Our target is a DUF4440 domain-containing protein from Legionella israelensis: MPIGQEEIIELSHQFHNLVMVKKGNAEQQSEFFLYPEPRIFLLHGEDVSLQKNHEIHQKLIDEIHIPQKSWLITPLCNDPERVRAVGCVYWEGRVRHSKNREKIKCFVGEDWIVQRTSDGQLKFVLYINAYHHFLPDSAKISF

Our starting binder is a nanobody, numbered sequentially along its chain: QVQLVESGGGLVQPGRSLRLSCAASGYISTIIWAAWYRQAPGKQRELVASIFSSGKTDYADSVKGRFTISRDNGKNTVYLQMNSLKPEDTAVYYCNVGFNLYWGQGTQVTVSS

Predicted structure:
């Protein structure tokens, strides 16, 4: 069955809830990835391990994520079980130990490769944060 | 909209077995993590067992060796096999998916003589 927008949004909900709300560790995060020891690709060519991603999110509180409804989904190499998904997720949060705890608000451009495994589960193959668009009233704090 | 439907609860005598099922439907095509929780009257909801899509499991100490969580990946269904039931296992059992993202409405398990 072809991978569609609703399935991509549901994968986003589960992964982001684990990472941002439950502060899931590297082992828990790895369940979402097809290959062992995956990398999360950030802006400017930086990539991080799942352990580093966990450490980053441990420094954040009050995180919320809202996947937007306009995802572009393209089958790769005529395989309906593997797609490139390009979309946007609204994110906000605060730095845990910031004196003023100013709220950071942005839209995160997502660029993923997602594959359905033979047992029917969706897994990330590639996970890229392509851009951040900070809102005018956002705190200006670099991650 | 994701919906979780539990089944398999009931009244049983101590030492008997029950098998709970949780079927997921709606816009969900994958379950990376699922769990069973339980809540006895006047007590807090507690984790009983959890399972990842890889098959990795975890159990509360009070149920280890007696309960087995399993899943059918092709049907998006999660099971809890409960053996050697004790009166202390009496509770409403809830299915949970997505690390507390979705909850079922619960199924009653009552263990009494």

The site is mostly helical. On the target, Leu18 and Phe32 form a hydrophobic patch among polar Gln14, Asn17 and Gln121 and several glutamates. All the structures and binding effects we discuss are computed, not measured. Each variant is built on the best design so far, the incumbent, and substitutions are always in the binder.

We begin with T30S and G98A. In CDR1, Thr30 hydrogen-bonds to the target's Gln14, Gln121 and Leu122; in CDR3, the Gly98 backbone bonds to target Asn17. Binding-wise, the variant is predicted to be severely impaired. No reliable pose emerges, so we cannot tell which substitution is responsible.

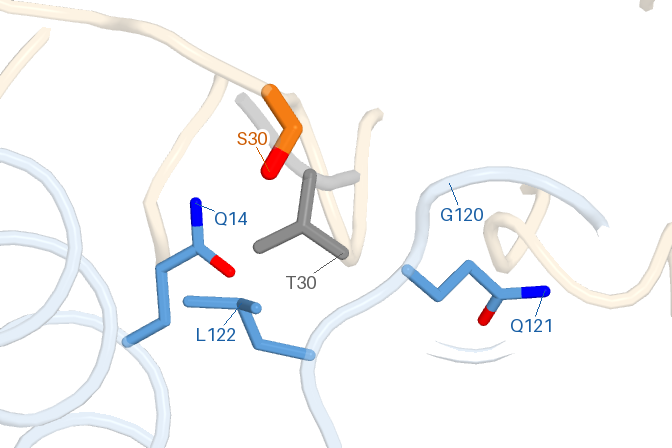
T30S near target Gln14, Gln121 and Leu122, with the old side chain gray, the new orange and target residues blue. Throughout, dashed lines are the polar contacts of just the one model drawn; some don't hold up in repeat predictions, and the text doesn't count them.

Next come I28T and F99S. Ile28 rests against target Glu10, and Phe99 covers target Leu18 and Phe32. Introduced into the incumbent, the pair produces a predicted gain in binding, and we keep both. The binder shifts: Ser99 only grazes the target, while Thr28 and Ser29 hydrogen-bond to target Glu10. These polar partners may suit the carboxylate well enough to offset the lost aromatic packing.

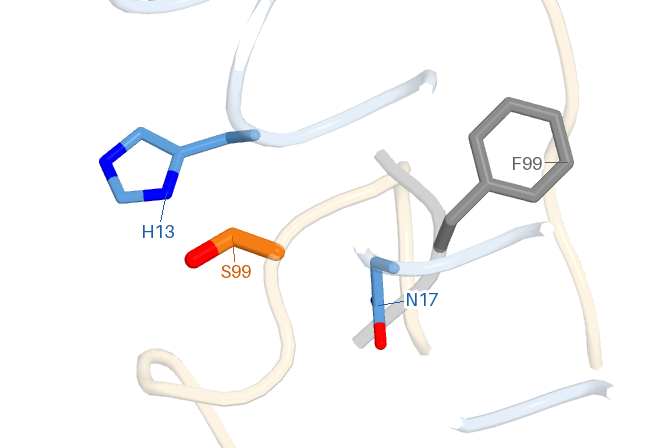
F99S beside target His13 and Asn17.

Now take Y27L and N100V, where the old residues just brush target Glu10 and Asn17, respectively. In the model, these substitutions favor binding, and both carry forward. Their own contacts remain marginal, but binder Ser29 gains packing against target Glu10, and Ser54 a backbone bond to target Glu31, so the benefit may be indirect.

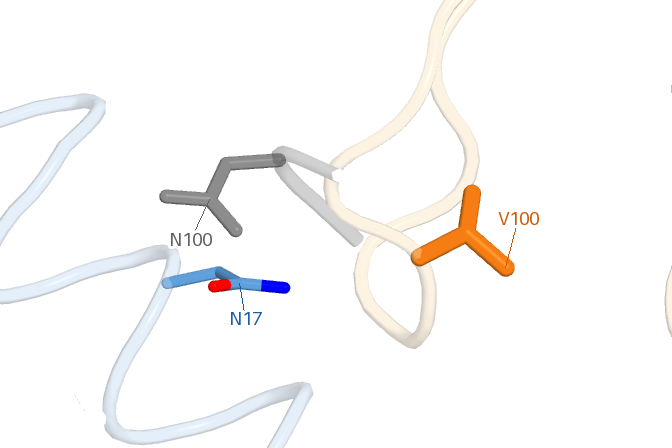
N100V beside target Asn17.

T30I and I32Y change two residues whose backbones bond to target Gln14; Ile32 also lies against target Phe32 and Gln121. Versus the incumbent, this variant is predicted to bind far worse. Tyr32 reaches target Leu11 and Leu122, but binder Ser54 loses its backbone bond and Asp58 approaches the like-charged target Glu27. The added bulk may unsettle CDR2.

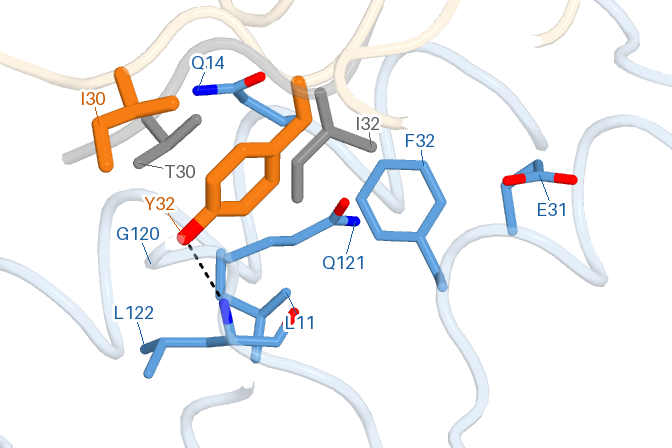
I32Y and T30I with target Leu11, Gln14, Phe32 and Gln121.

Consider T30Y with F52Y. Thr30 makes that backbone bond to target Gln14, and Phe52, in CDR2, nestles against target Leu18, Gln28 and Glu31. Set against the incumbent, the variant's computed binding is markedly inferior. Tyr30 adds contact with target Gln121, while Tyr52 bonds to target Lys22 and leaves Leu18, possibly a poor trade for hydrophobic packing.

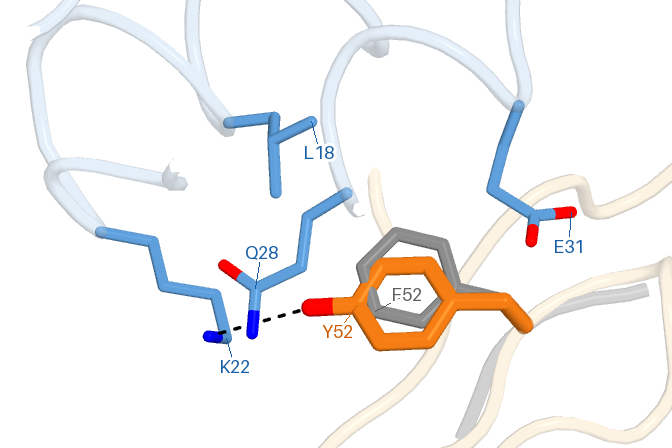
F52Y among target Leu18, Lys22, Gln28 and Glu31.

Next, T30S accompanies V100D. Thr30 still bonds to target Gln14, and Val100 skims target Asn17. Binding-wise, the variant is predicted to be improved, and it becomes the incumbent. Ser30 meets target Gln121, Asp100 contacts target Asn17 and hydrogen-bonds to His65, and binder Asp58 gains a salt bridge to target Lys22. These polar links plausibly explain the gain. Serine's acceptability here also casts suspicion on G98A earlier, although the background differs.

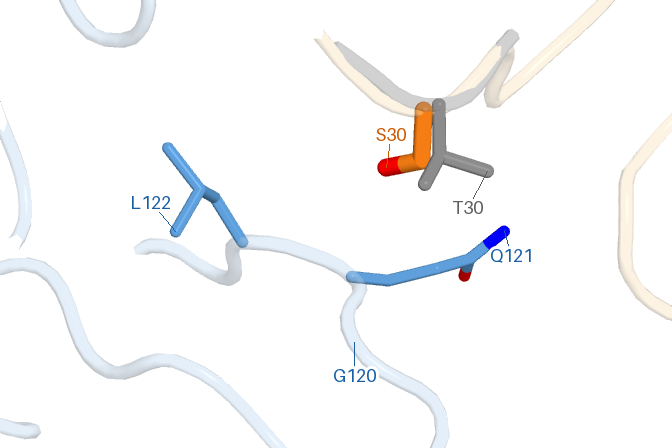
T30S beside target Gly120, Gln121 and Leu122.

S53V and S54E replace the CDR2 serines that hydrogen-bond to target Gln121 and Glu31, respectively. Introduced into the incumbent, they produce a loss in predicted binding. The binder docks differently, with both residues against target Tyr35 and Glu54 pairing with target Arg82. Glutamate would probably be repelled by target Glu31 in the old arrangement.

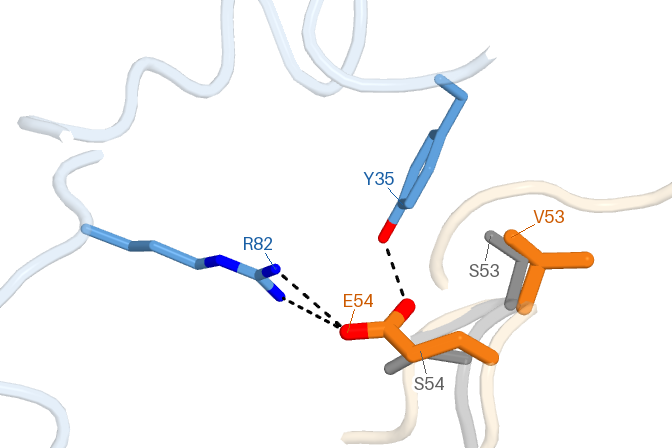
S54E and S53V with target Tyr35 and Arg82.

Now we pair F52Y with G98Q. Phe52 sits against target Leu18, Gln28 and Glu31, and Gly98 bonds to target Asn17. Together, the substitutions strongly disfavor modelled binding. There is no dependable pose to inspect, but position 98 may lack room for a side chain.

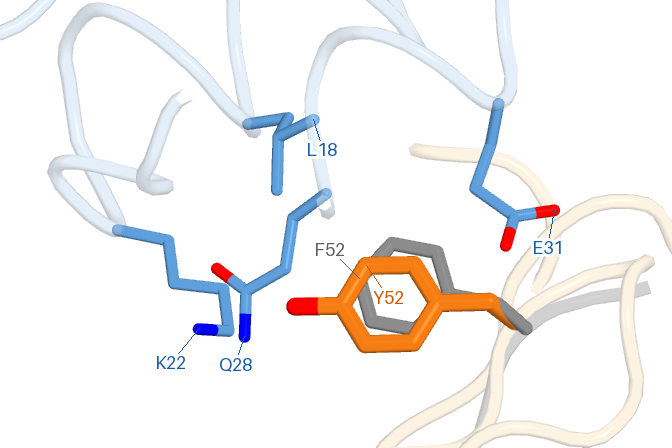
F52Y overlaid on the incumbent's pose, near target Leu18, Lys22, Gln28 and Glu31.

What about W33Q and S54D? Trp33 spans target Asn17, Leu18, Lys22 and Phe32 and bonds to the Gln14 backbone; Ser54 holds target Glu31. Versus the incumbent, the variant is expected to bind much worse. Its placement is uncertain, but stripping a large ring from the hydrophobic patch and putting an acid beside a glutamate could each be costly.

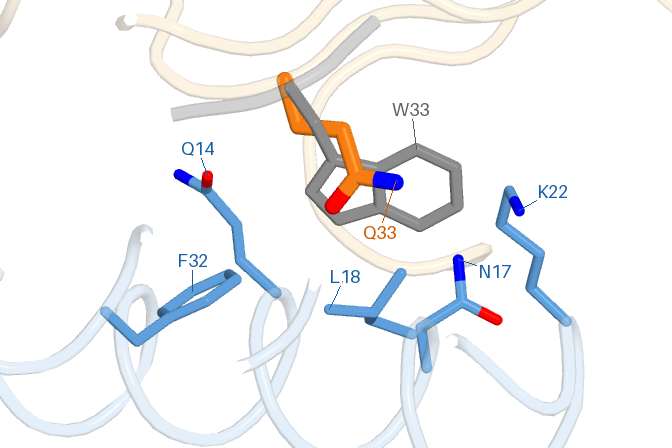
W33Q overlaid on the incumbent's pose, near target Gln14, Asn17, Leu18, Lys22 and Phe32.

With S53E and Y102D, we change the serine bonded to target Gln121 and a CDR3 tyrosine that grazes target Glu10. Set against the incumbent, predicted binding is far inferior. In a different pose, Glu53 lies near target Glu6 and Asp102 finds no lasting partner. Extra negative charge probably suits this acidic stretch poorly.

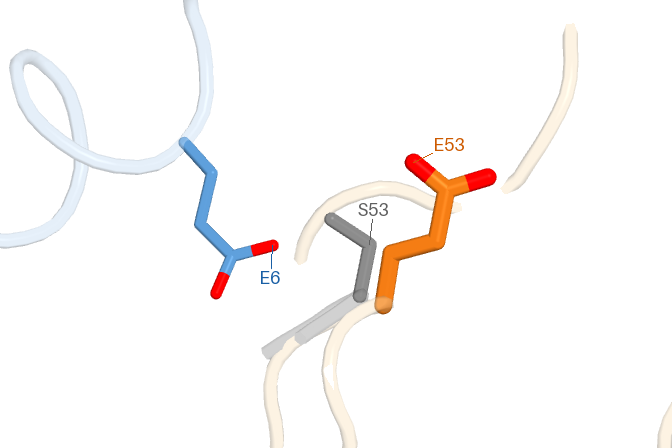
S53E beside target Glu6.

Next are S30N and G98Q. Ser30 touches target Gln121, and the Gly98 backbone holds target Asn17. Binding-wise, the modelled variant is greatly impaired. The binder relocates, leaving Asn30 without a steady contact and Gln98 against target Ile9, Pro67 and Lys69. This again suggests a need for glycine, though position 98 never changes alone.

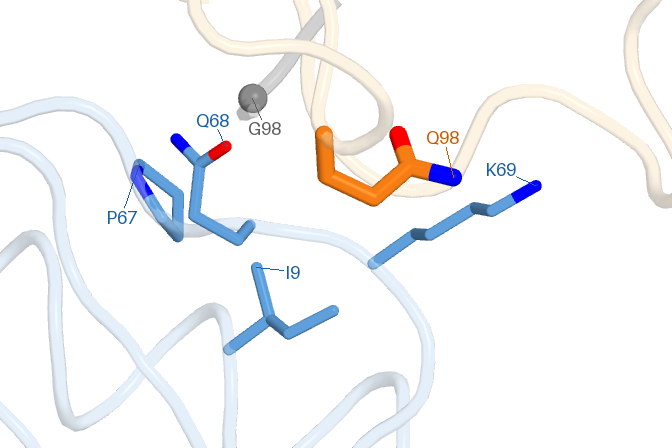
G98Q with target Ile9, Pro67 and Lys69.

S53A and S54A remove the hydroxyls that bond to target Gln121 and Glu31. Introduced into the incumbent, they produce a large predicted loss in binding. No convincing pose is found. Because alanine adds neither bulk nor charge, we can infer that at least one hydroxyl matters.

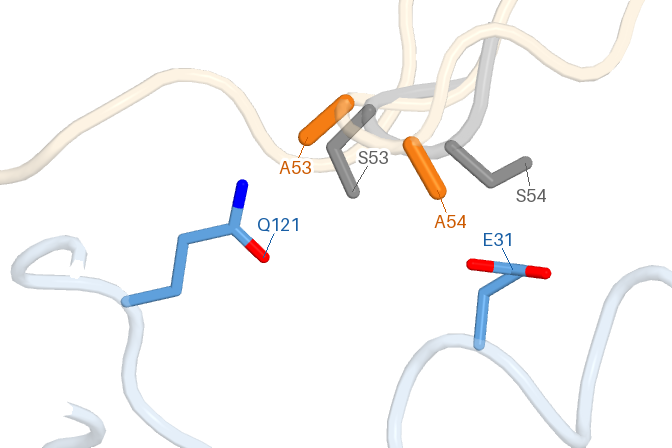
S53A and S54A with target Glu31 and Gln121.

Back in CDR1, we have I31W and I32L. Ile31 lightly contacts target Gln14 and Gln121, while Ile32 leans on target Glu31 and Phe32. These substitutions heavily disfavor computed binding. The Trp31 backbone bonds to target Gln121, but Leu32 no longer packs against target Glu31, and binder Ser54 loses its backbone bond there. Side-chain shape in CDR1 may help seat CDR2.

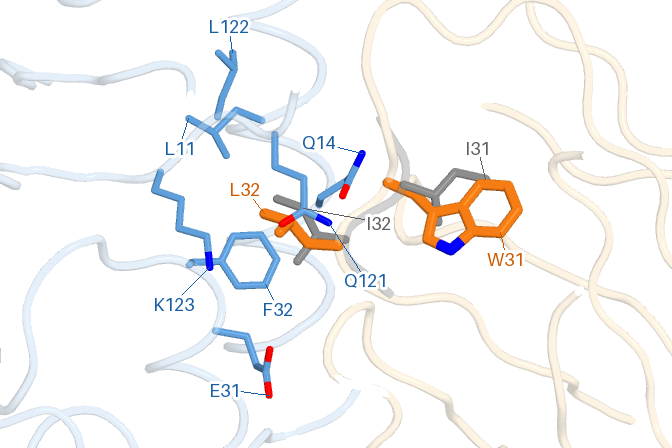
I32L and I31W near target Gln14, Glu31, Phe32 and Gln121.

In CDR3, V97L and S99G alter residues with only glancing contacts, including target Gln14. Versus the incumbent, the variant is predicted to bind worse. Leu97 has no stable partner, Gly99 skims target Asn17, and binder Ser30 and Asp100 let go of target Gln121 and His65, respectively. The original residues perhaps support the loop's shape.

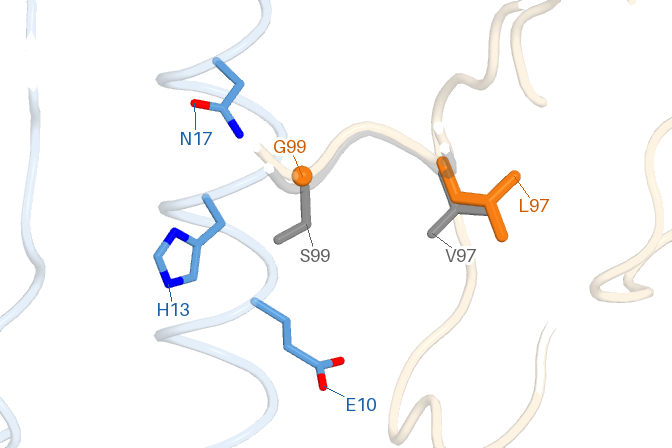
S99G and V97L near target Glu10, His13 and Asn17.

Now take S30E and D100K. Ser30 adjoins target Gln121, and Asp100 engages target Asn17 and His65. Set against the incumbent, the variant's modelled binding is greatly inferior. It docks another way, with Lys100 on target Tyr90 and Glu30 just reaching target Lys69. Either charge change could disrupt the earlier polar contacts.

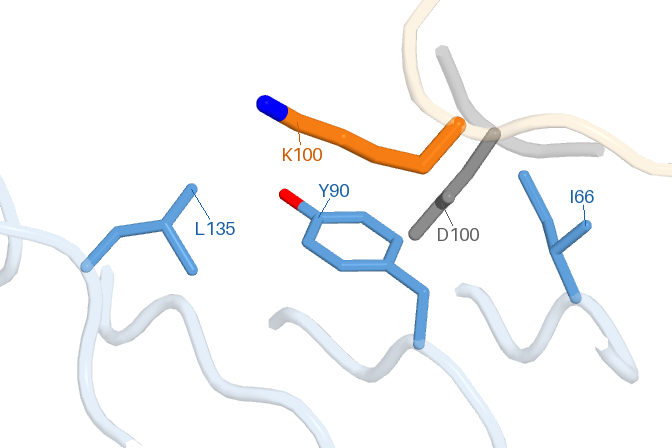
D100K with target Ile66, Tyr90 and Leu135.

S53T and D100E each add one carbon to residues that hydrogen-bond to target Gln121 and His65, respectively. Binding-wise, the variant is predicted to be sharply impaired. The pose changes, with Glu100 bridging to target Lys69 and Thr53 brushing target Glu6. The original bonds may depend on precise geometry as well as chemistry.

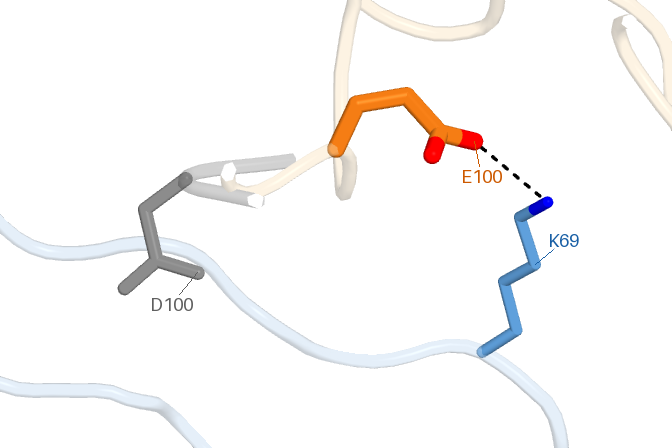
D100E beside target Lys69.

In CDR2, consider S50R and D58N. Ser50 grazes target Lys22, while Asp58 forms a salt bridge with that lysine and bonds to target Gln28. Introduced into the incumbent, the pair produces a steep loss in computed binding. No trustworthy pose results, but adding a positive charge near the lysine while neutralizing its partner is a plausible cause.

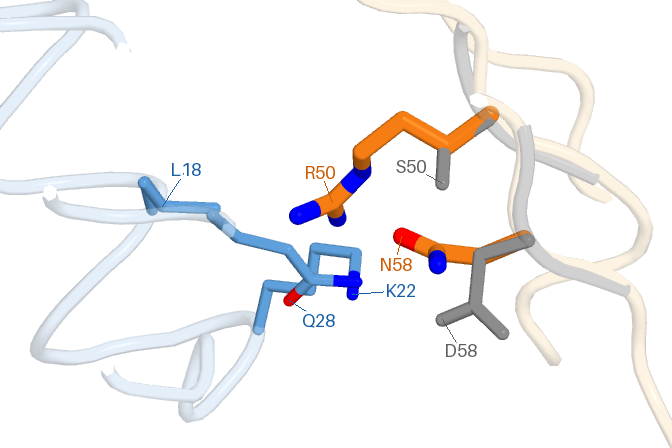
D58N and S50R overlaid on the incumbent's pose, near target Leu18, Lys22 and Gln28.

The best design overall therefore carries Y27L, I28T, T30S, F99S and N100D: QVQLVESGGGLVQPGRSLRLSCAASGLTSSIIWAAWYRQAPGKQRELVASIFSSGKTDYADSVKGRFTISRDNGKNTVYLQMNSLKPEDTAVYYCNVGSDLYWGQGTQVTVSS

It is predicted to bind far better than the starting design, with moderate confidence in its interface.

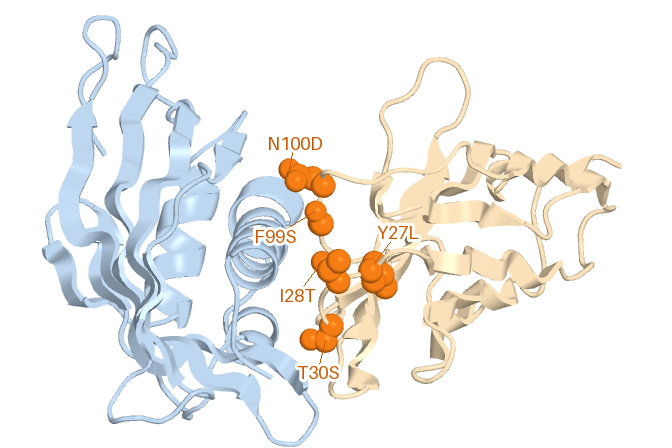
The final complex, with the target pale blue, the binder pale orange and side chains that differ from the start as orange spheres.

So what does this target want? The predictions favor hydrophobic Ile32, Trp33 and Phe52 on the binder, covering target Leu18 and Phe32. Around them, they favor short polar side chains: serines at 30 and 53 for target Gln121, serine at 54 for target Glu31, and aspartates at 58 and 100 for target Lys22 and His65. Binder Lys56 complements target Glu27, Leu101 rests on target His13, and Gly98 offers its backbone to target Asn17.

Since substitutions come in pairs, individual preferences remain inferences. With that caution, the predictions argue against extra bulk at binder positions 30 to 32, any side chain at 98, acids or missing hydroxyls at 53 and 54, and positive charge facing target Lys22.